Biochemist: How does a binder grip a greasy helical patch, edged with polar groups, together with the extended chain beside it? That is the problem posed by this site on acyl-coenzyme A thioesterase 13 from Dinothrombium tinctorium.

The target sequence: MNAAPLDKLQVIRQICRMLVSTGKFDSCMNKVKIINVDSGRLRAEMVVGEEHTNFGGTLHGGMVASLVDYTSSLALVTDDLQQTGFSVDLNVTFVNSANVGDCLVLDAQTVKRGKSLAYLDVSIFHKETKKIIALGKQVKYTGNNGG

The starting minibinder, of 87 residues: EETLTFDEDQTEVSVTADLELGVRVTITARRDDPSPNARLTVEVEVEKESDDEDDEVKVYIFIFDGDGIMALVIIQTNKTYYAFIIQ

Predicted complex (target, then binder):
């Protein structure tokens, strides 16, 4: 048969579709939309839903940390699809709250790929107002796939 | 994207696909038994018309736990990708 070709954005979207369909933790990422990818860089968007918030309608800090982990890991994958690694350090600075209905932009990038470690940054901000919601950093162990 | 689907009692499914640049791939998925938690093995065989070393074909296999989609196979030829879903 002749297979239909995909570009990198379509591949990353397919990976996301599979991750959210497993019934595991990443199922909570089902409203994250991948907007653009480049080597080591990823922009995503998510509208905050009730399921992402605490009882008061404010975006849960645990969900923010999870978004940092998810999008930075995907940014690394955009550079090399073999880069599955695991978290060594996850740091999140919570700057402003977000509410149900807010559209978040998540900008993730690979800052550096070393021999065994990858260093990743994420900025989360409100799409309309540009207010910073959170700033994240992650270090992932990648083994022998470092640059 | 293309989908390989196990029939209810089937333990092996395979597809052969022609990609760009004279590349042909054969993807074979085997499961120990028809149960949804059976161990899955995925093999990818690549045939190329060209033996040019700069025309690498990269294969990525993601195996998922649980019901439904069992695996995703991504084949990269240059800057082009192909996806095969095993379910």
């Amino acid at each position: 048969m002749n297979a239909a070709p995909l570009d990198k954005l379509q591949v990353i979207r397919q990976i996301c579709r599979m991750l959210v369909s497993t019934g595991k933790f990443d199922s909570c990422m089902n409203k994250v939309k991948i907007i653009n990818v480049d080597s080591g860089r990823l922009r995503a968007e998510m509208v905050v839903g009730e399921e992402h918030t605490n009882f008061g309608g404010t975006l849960h800090g645990g969900m923010v940390a999870s978004l940092v982990d998810y999008t930075s890991s995907l940014a690394l994958v955009t550079d090399d699809l073999q880069q599955t690694g695991f978290s060594v350090d996850l740091n999140v600075t919570f700057v402003n709250s977000a509410n149900v209905g807010d559209c978040l932009v998540l900008d993730a990038q690979t800052v550096k790929r070393g021999k065994s470690l990858a260093y990743l940054d994420v900025s989360i901000f409100h799409k309309e107002t540009k207010k910073i919601i959170a700033l994240g950093k992650q270090v992932k162990y990648t083994g022998n796939n470092g640059g | 994207e293309e989908t390989l689907t196990f029939d209810e009692d089937q333990t092996e499914v395979s597809v052969t696909a022609d990609l760009e640049l004279g590349v042909r791939v054969t993807i074979t998925a085997r499961r120990d038994d028809p149960s949804p938690n059976a161990r899955l093995t995925v093999e990818v065989e690549v045939e190329k018309e060209s033996d040019d070393e700069d025309d690498e074909v990269k294969v990525y296999i993601f195996i998922f736990d649980g019901d439904g989609i069992m695996a995703l196979v991504i084949i990269q030829t240059n800057k082009t990708y192909y996806a095969f879903i095993i379910q």

Structural biologist: All structures and binding effects here are model predictions, and experiments might show something different. The starting design, our first baseline, lays side chains from its strands against the target's Val11, Ile15 and Met18, and forms backbone hydrogen bonds with the target's N-terminal segment.

Biochemist: Should the first candidate, p.Ile74Phe in the binder, be considered a downgrade from the baseline?

Structural biologist: Yes, a large predicted downgrade. Ile74, on binder strand 6, rests against target Val11, and with phenylalanine no reliable binding arrangement emerges. The ring is hydrophobic too, so its bulk or shape is the likely trouble.

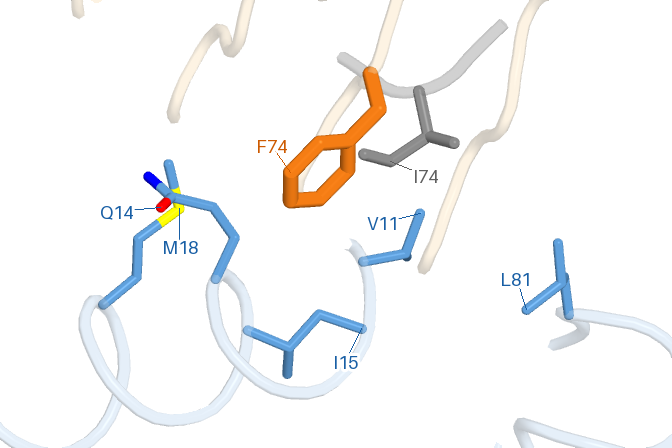
The p.Ile74Phe site, with the old side chain gray, the new one orange, and target residues including Val11, Gln14 and Ile15 blue. Throughout, dashed lines are the polar contacts of just the one model drawn; only those that persist from model to model count as bonds in the text.

Biochemist: How does p.Glu2Arg affect affinity?

Structural biologist: Predicted affinity falls sharply. Glu2, on binder strand 1, lies against target Met1, whereas the arginine candidate cannot be placed with confidence. Charge reversal may matter, but the contacts don't establish why.

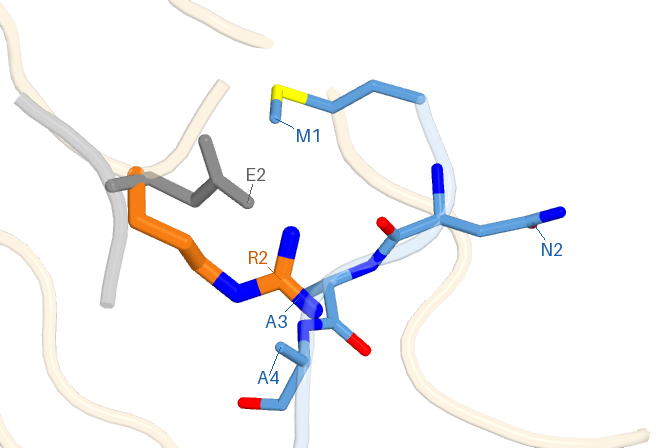
The p.Glu2Arg candidate laid onto the baseline pose, beside target Met1 through Ala4.

Biochemist: Would p.Ile74Tyr bind less well than the baseline?

Structural biologist: Yes, far less well, by prediction. The fit against target Val11 gives way to an uncertain pose. Tyrosine fares like phenylalanine, which suggests that an aromatic ring is too large here.

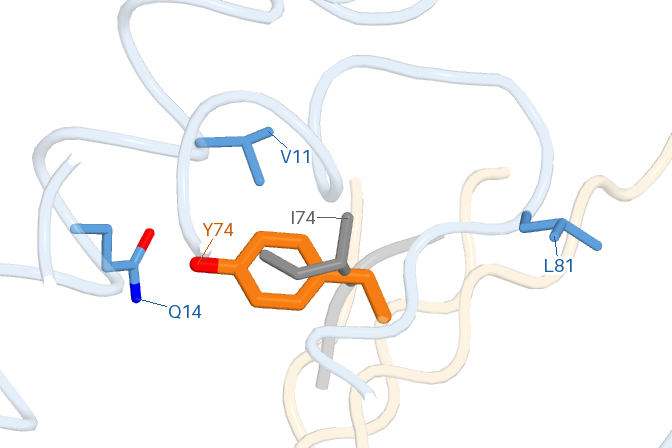
The p.Ile74Tyr site with target Val11, Gln14 and Leu81.

Biochemist: Suppose I claim that p.Ala17Ile makes a better binder. Do you agree?

Structural biologist: I disagree; it's predicted to be about equal, and isn't kept. On binder strand 2, alanine only grazes target Met1 and Ala3, while isoleucine packs against Met1. Binder Glu2 also gains contact with target Ala3, and binder Ile74 with target Ile15. However, backbone hydrogen bonds from binder Thr16 to target Met1 and binder Asp18 to target Ala3 disappear, perhaps cancelling the added packing.

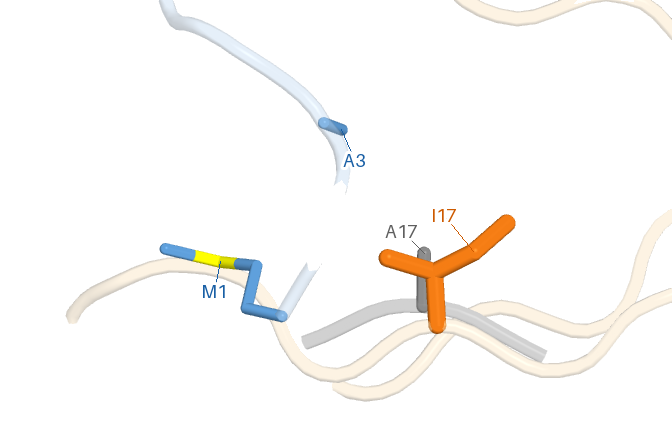
The p.Ala17Ile site with target Met1 and Ala3.

Biochemist: Would p.Leu72His, p.Ile74Tyr and p.Phe84Leu together compromise the binder's hold?

Structural biologist: Yes, the expected hold is much weaker. In the baseline, Leu72 covers target Gln14, Ile15 and Met18, Ile74 meets target Val11, and Phe84 brushes target Ala3. This candidate has no dependable pose. The tyrosine is damaging enough alone that the other mutations can't be judged.

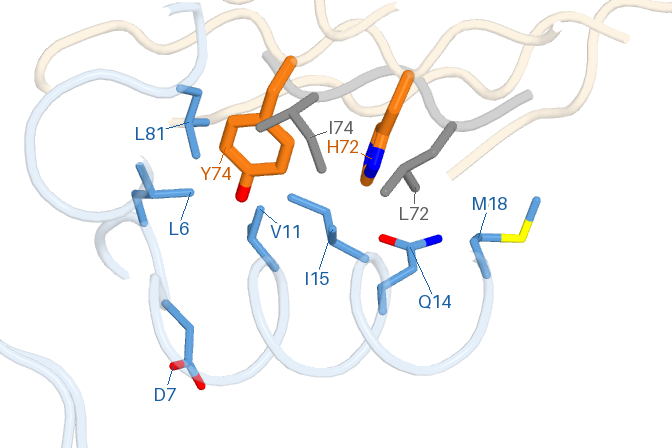
The p.Ile74Tyr and p.Leu72His sites, with target residues including Val11, Gln14, Ile15 and Met18.

Biochemist: Is p.Tyr82Met a downgrade?

Structural biologist: Yes, a severe one in the predictions. Tyr82, on binder strand 7, spreads across target Ala3, Ala4 and Pro5; with methionine, the binder's placement becomes doubtful. Aromatic rings stack well against proline, and a flexible chain probably can't replace that flat surface.

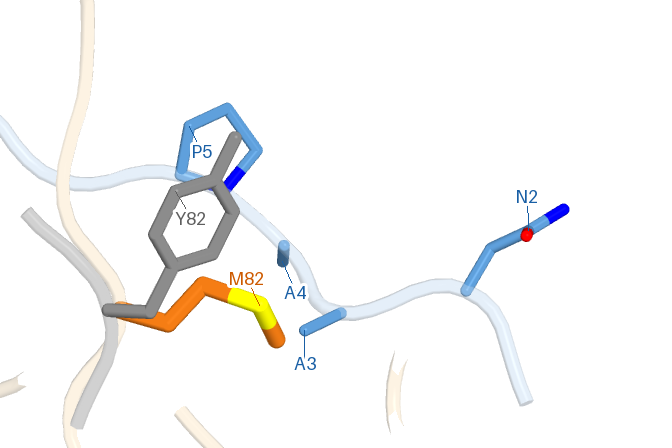
The p.Tyr82Met candidate laid onto the baseline pose, beside target Asn2 through Pro5.

Biochemist: What do p.Ala17Met, p.Phe64Leu and p.Ala83Val together do to affinity?

Structural biologist: Computed affinity decreases. Phe64, on binder strand 5, spans target Met18, Leu19 and Thr22, but leucine reaches only Met18. The alanines hardly reach the target, whereas the new Met17 meets target Met1 through Ala3, and the new Val83 meets target Leu6 and Gln14.

Binder Ile74 also gains target Ile15, yet target Met1 loses its packing with binder Glu2 and Val15 and its hydrogen bond with binder Thr16. The losses at either the helix or the terminus could be responsible.

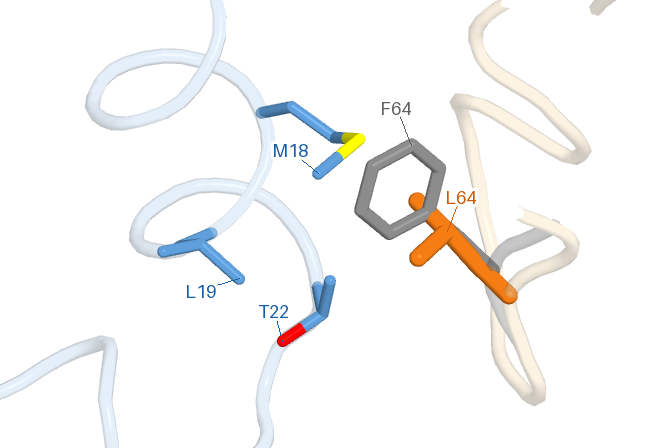
The p.Phe64Leu site with target Met18, Leu19 and Thr22.

Biochemist: Would a candidate with p.Glu2Phe, p.Ile74Phe and p.Phe84Val bind less well?

Structural biologist: Yes, modelled binding is far poorer. Binder Phe2 still meets target Met1, Phe74 extends from target Val11 to Gln14 and Ile15, and binder Phe62 gains target Leu81. But binder Val84 loses the faint touch on target Ala3, and binder Thr16 and Asp18 lose their backbone hydrogen bonds to the terminus. Extra hydrophobic contact apparently doesn't compensate, and p.Ile74Phe is already harmful alone.

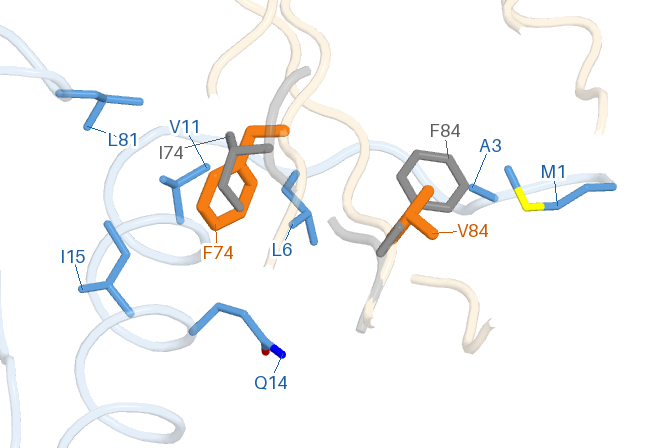
The p.Ile74Phe and p.Phe84Val sites, with target residues including Ala3, Val11, Gln14 and Ile15.

Biochemist: Agree or disagree: p.Leu72Asn makes a better binder?

Structural biologist: Disagree; it's predicted to bind worse. On binder strand 6, asparagine keeps contact with target Met18 and hydrogen-bonds to target Gln14, but gives up leucine's packing on Gln14 and Ile15. Although binder Ile74 picks up target Ile15, the new bond probably doesn't repay the lost hydrophobic cover.

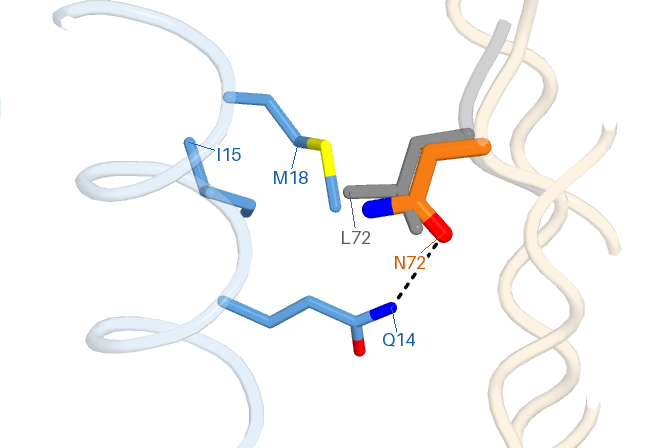
The p.Leu72Asn site with target Gln14, Ile15 and Met18.

Biochemist: Would combining p.Asp7Lys, p.Ile74Val and p.Ile85Glu loosen the hold?

Structural biologist: Unlikely; the predicted hold tightens, and this becomes the baseline. On binder strand 7, Glu85 retains isoleucine's packing against target Met18 and adds a hydrogen bond to target Gln14, plausibly using its methylenes for one and its carboxylate for the other. The smaller Val74 still meets target Val11, and binder Phe62 gains target Leu81. Binder position 7 makes no lasting contact either way. This candidate alone can't apportion the credit.

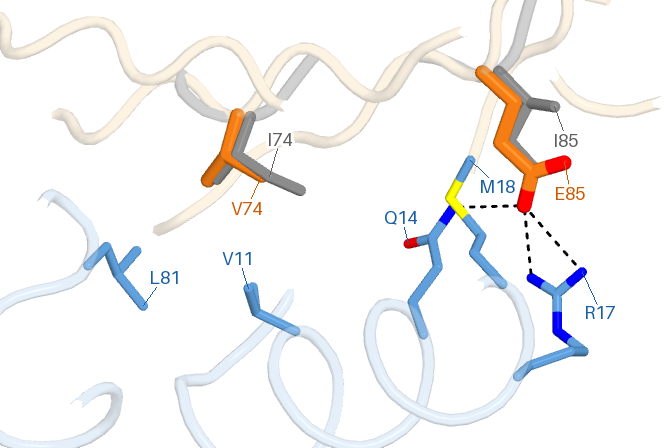
The p.Ile85Glu and p.Ile74Val sites, with target residues including Val11, Gln14 and Met18.

Biochemist: Should the reversal, p.Lys7Asp, count as a downgrade?

Structural biologist: No, it's essentially a lateral move in the predictions. Neither residue in this binder loop steadily engages the target. That points to Val74, Glu85 or both as the source of the preceding gain. The baseline keeps Lys7.

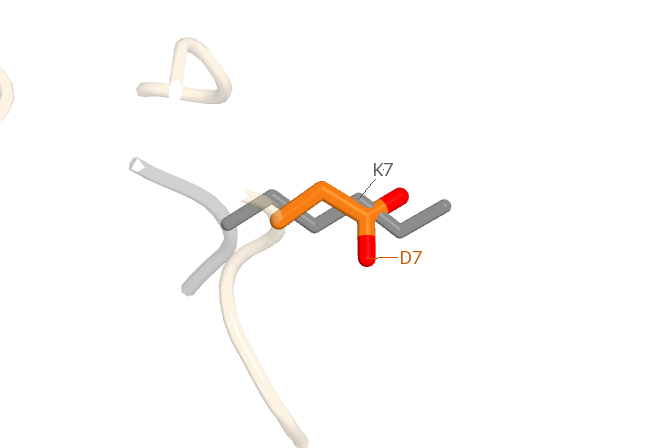
The p.Lys7Asp site, with no target residue near enough to draw.

Biochemist: How does affinity respond to p.Glu2Tyr, p.Phe62Tyr and p.Ala83Glu together?

Structural biologist: Expected affinity drops steeply. In the baseline, Glu2 meets target Met1, Phe62 sits against target Ile15 and Leu81, and Ala83 skims target Leu6 and Gln14. The candidate yields no trustworthy complex. A hydroxyl or a charge near those greasy residues could be costly, but no mutation is isolated.

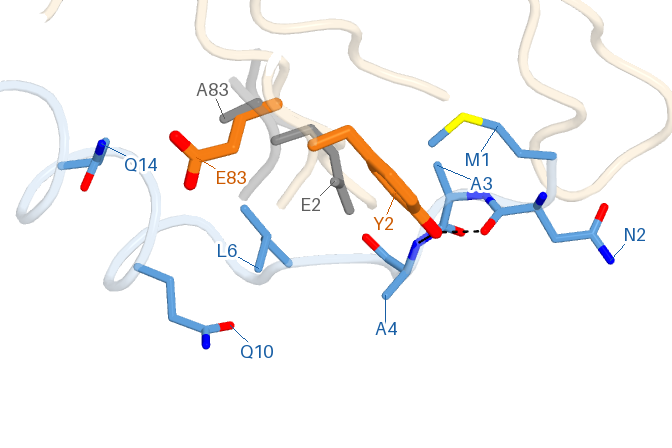
The p.Glu2Tyr and p.Ala83Glu sites, with target residues including Met1, Leu6 and Gln14.

Biochemist: Would p.Val74Lys bind less well than the baseline?

Structural biologist: Yes, predicted binding is much weaker. Valine's contact with target Val11 is replaced by an unresolved pose. Lysine is long and charged; taken with the aromatic candidates, it suggests that this position needs something compact and nonpolar.

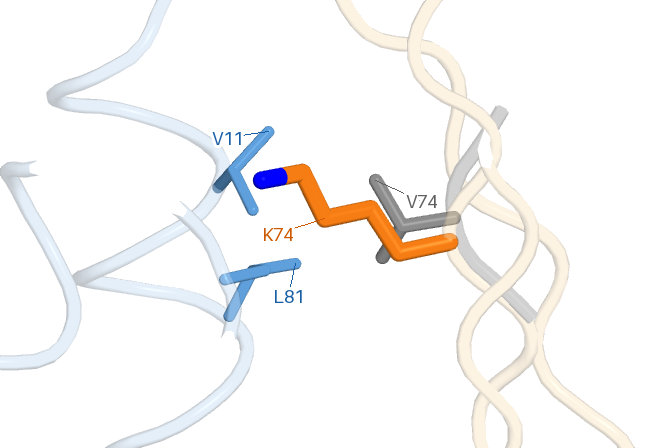
The p.Val74Lys site with target Val11 and Leu81.

Biochemist: My next claim is that p.Ala29Gly improves binding. Agreed?

Structural biologist: Agreed, it's predicted to bind better, and becomes the baseline. Neither residue, on binder strand 3, has a persistent target contact, and binder Ile69 actually loses its packing against target Met18. The contacts don't explain this gain.

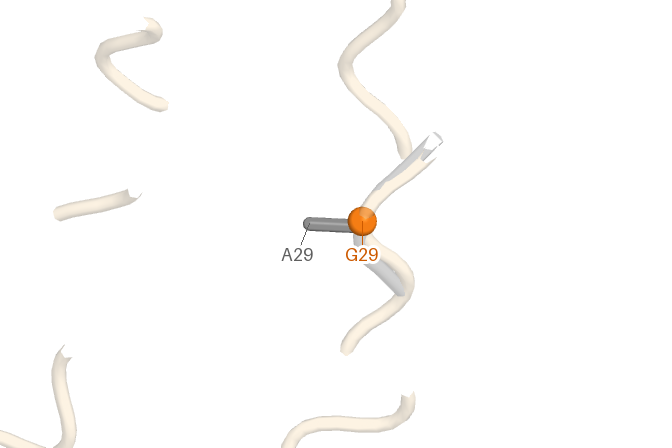
The p.Ala29Gly site, with no target residue close enough to show.

Biochemist: Is p.Asp67Arg likely to compromise the hold?

Structural biologist: Unlikely; the modelled hold stays about the same, so the baseline stands. In this binder loop, aspartate grazes target Thr22, and arginine grazes target Ser21 and Thr22. Such peripheral contact probably makes the charge unimportant.

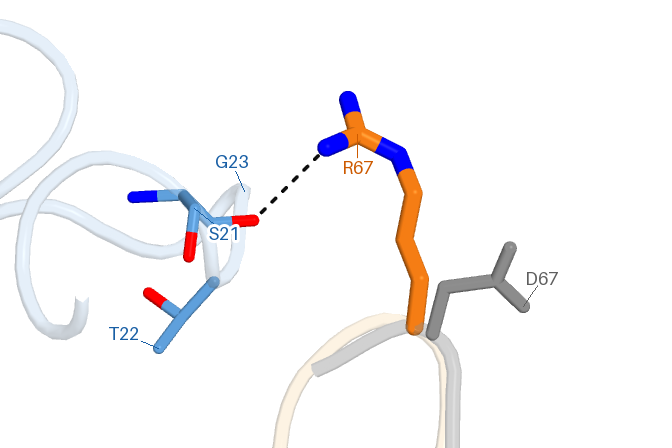
The p.Asp67Arg site with target Ser21, Thr22 and Gly23.

Biochemist: Would you call p.Asp33Ser a downgrade?

Structural biologist: No, it's a predicted sideways step, and isn't carried forward. This binder loop position has no stable contact with the target before or after.

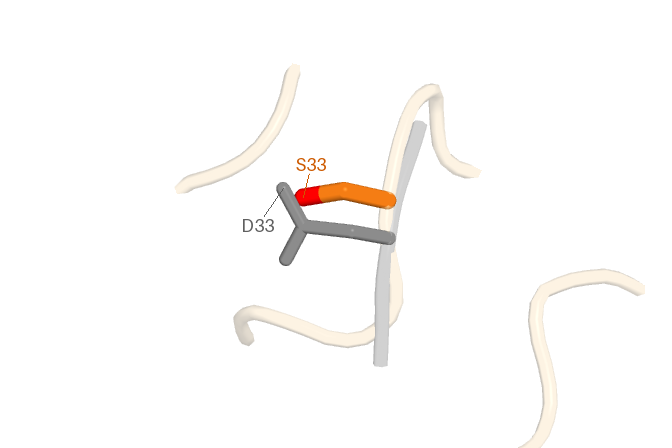
The p.Asp33Ser site, with no target residue within drawing range.

Biochemist: Which design is best overall?

Structural biologist: The one carrying p.Asp7Lys, p.Ala29Gly, p.Ile74Val and p.Ile85Glu. It is predicted to bind far better than the start, with a confidently modelled interface.

Its sequence: EETLTFKEDQTEVSVTADLELGVRVTITGRRDDPSPNARLTVEVEVEKESDDEDDEVKVYIFIFDGDGIMALVVIQTNKTYYAFEIQ

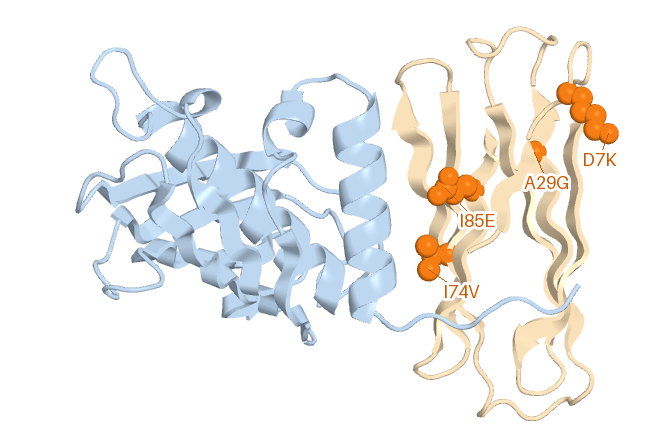
The whole final complex, with the target pale blue, the binder pale orange, and side chains that differ from the start as orange spheres.

Biochemist: So what does this target want from a binder?

Structural biologist: The predictions favor well-fitted hydrophobic cover on the helix: a compact valine or isoleucine at binder position 74 against target Val11, and leucine at 72 over target Gln14, Ile15 and Met18. The binder's Phe62 and Phe64 extend that cover, while its Tyr60 meets target Leu81 and Gln82. Polar contacts appear useful where packing survives, as with binder Glu85, though its contribution isn't separated from Val74's. Binder Glu1 adds a salt bridge to target Arg17.

Along the target's N-terminal segment, the predictions favor keeping the backbone hydrogen bonds from binder Thr16, Asp18 and Tyr81, with an aromatic ring at binder position 82 against target Pro5. They also favor glycine at binder position 29, for unclear reasons. In the binder, they argue against aromatics or lysine at 74, asparagine at 72, methionine at 82, arginine at 2, and extra packing that comes at the cost of backbone pairing.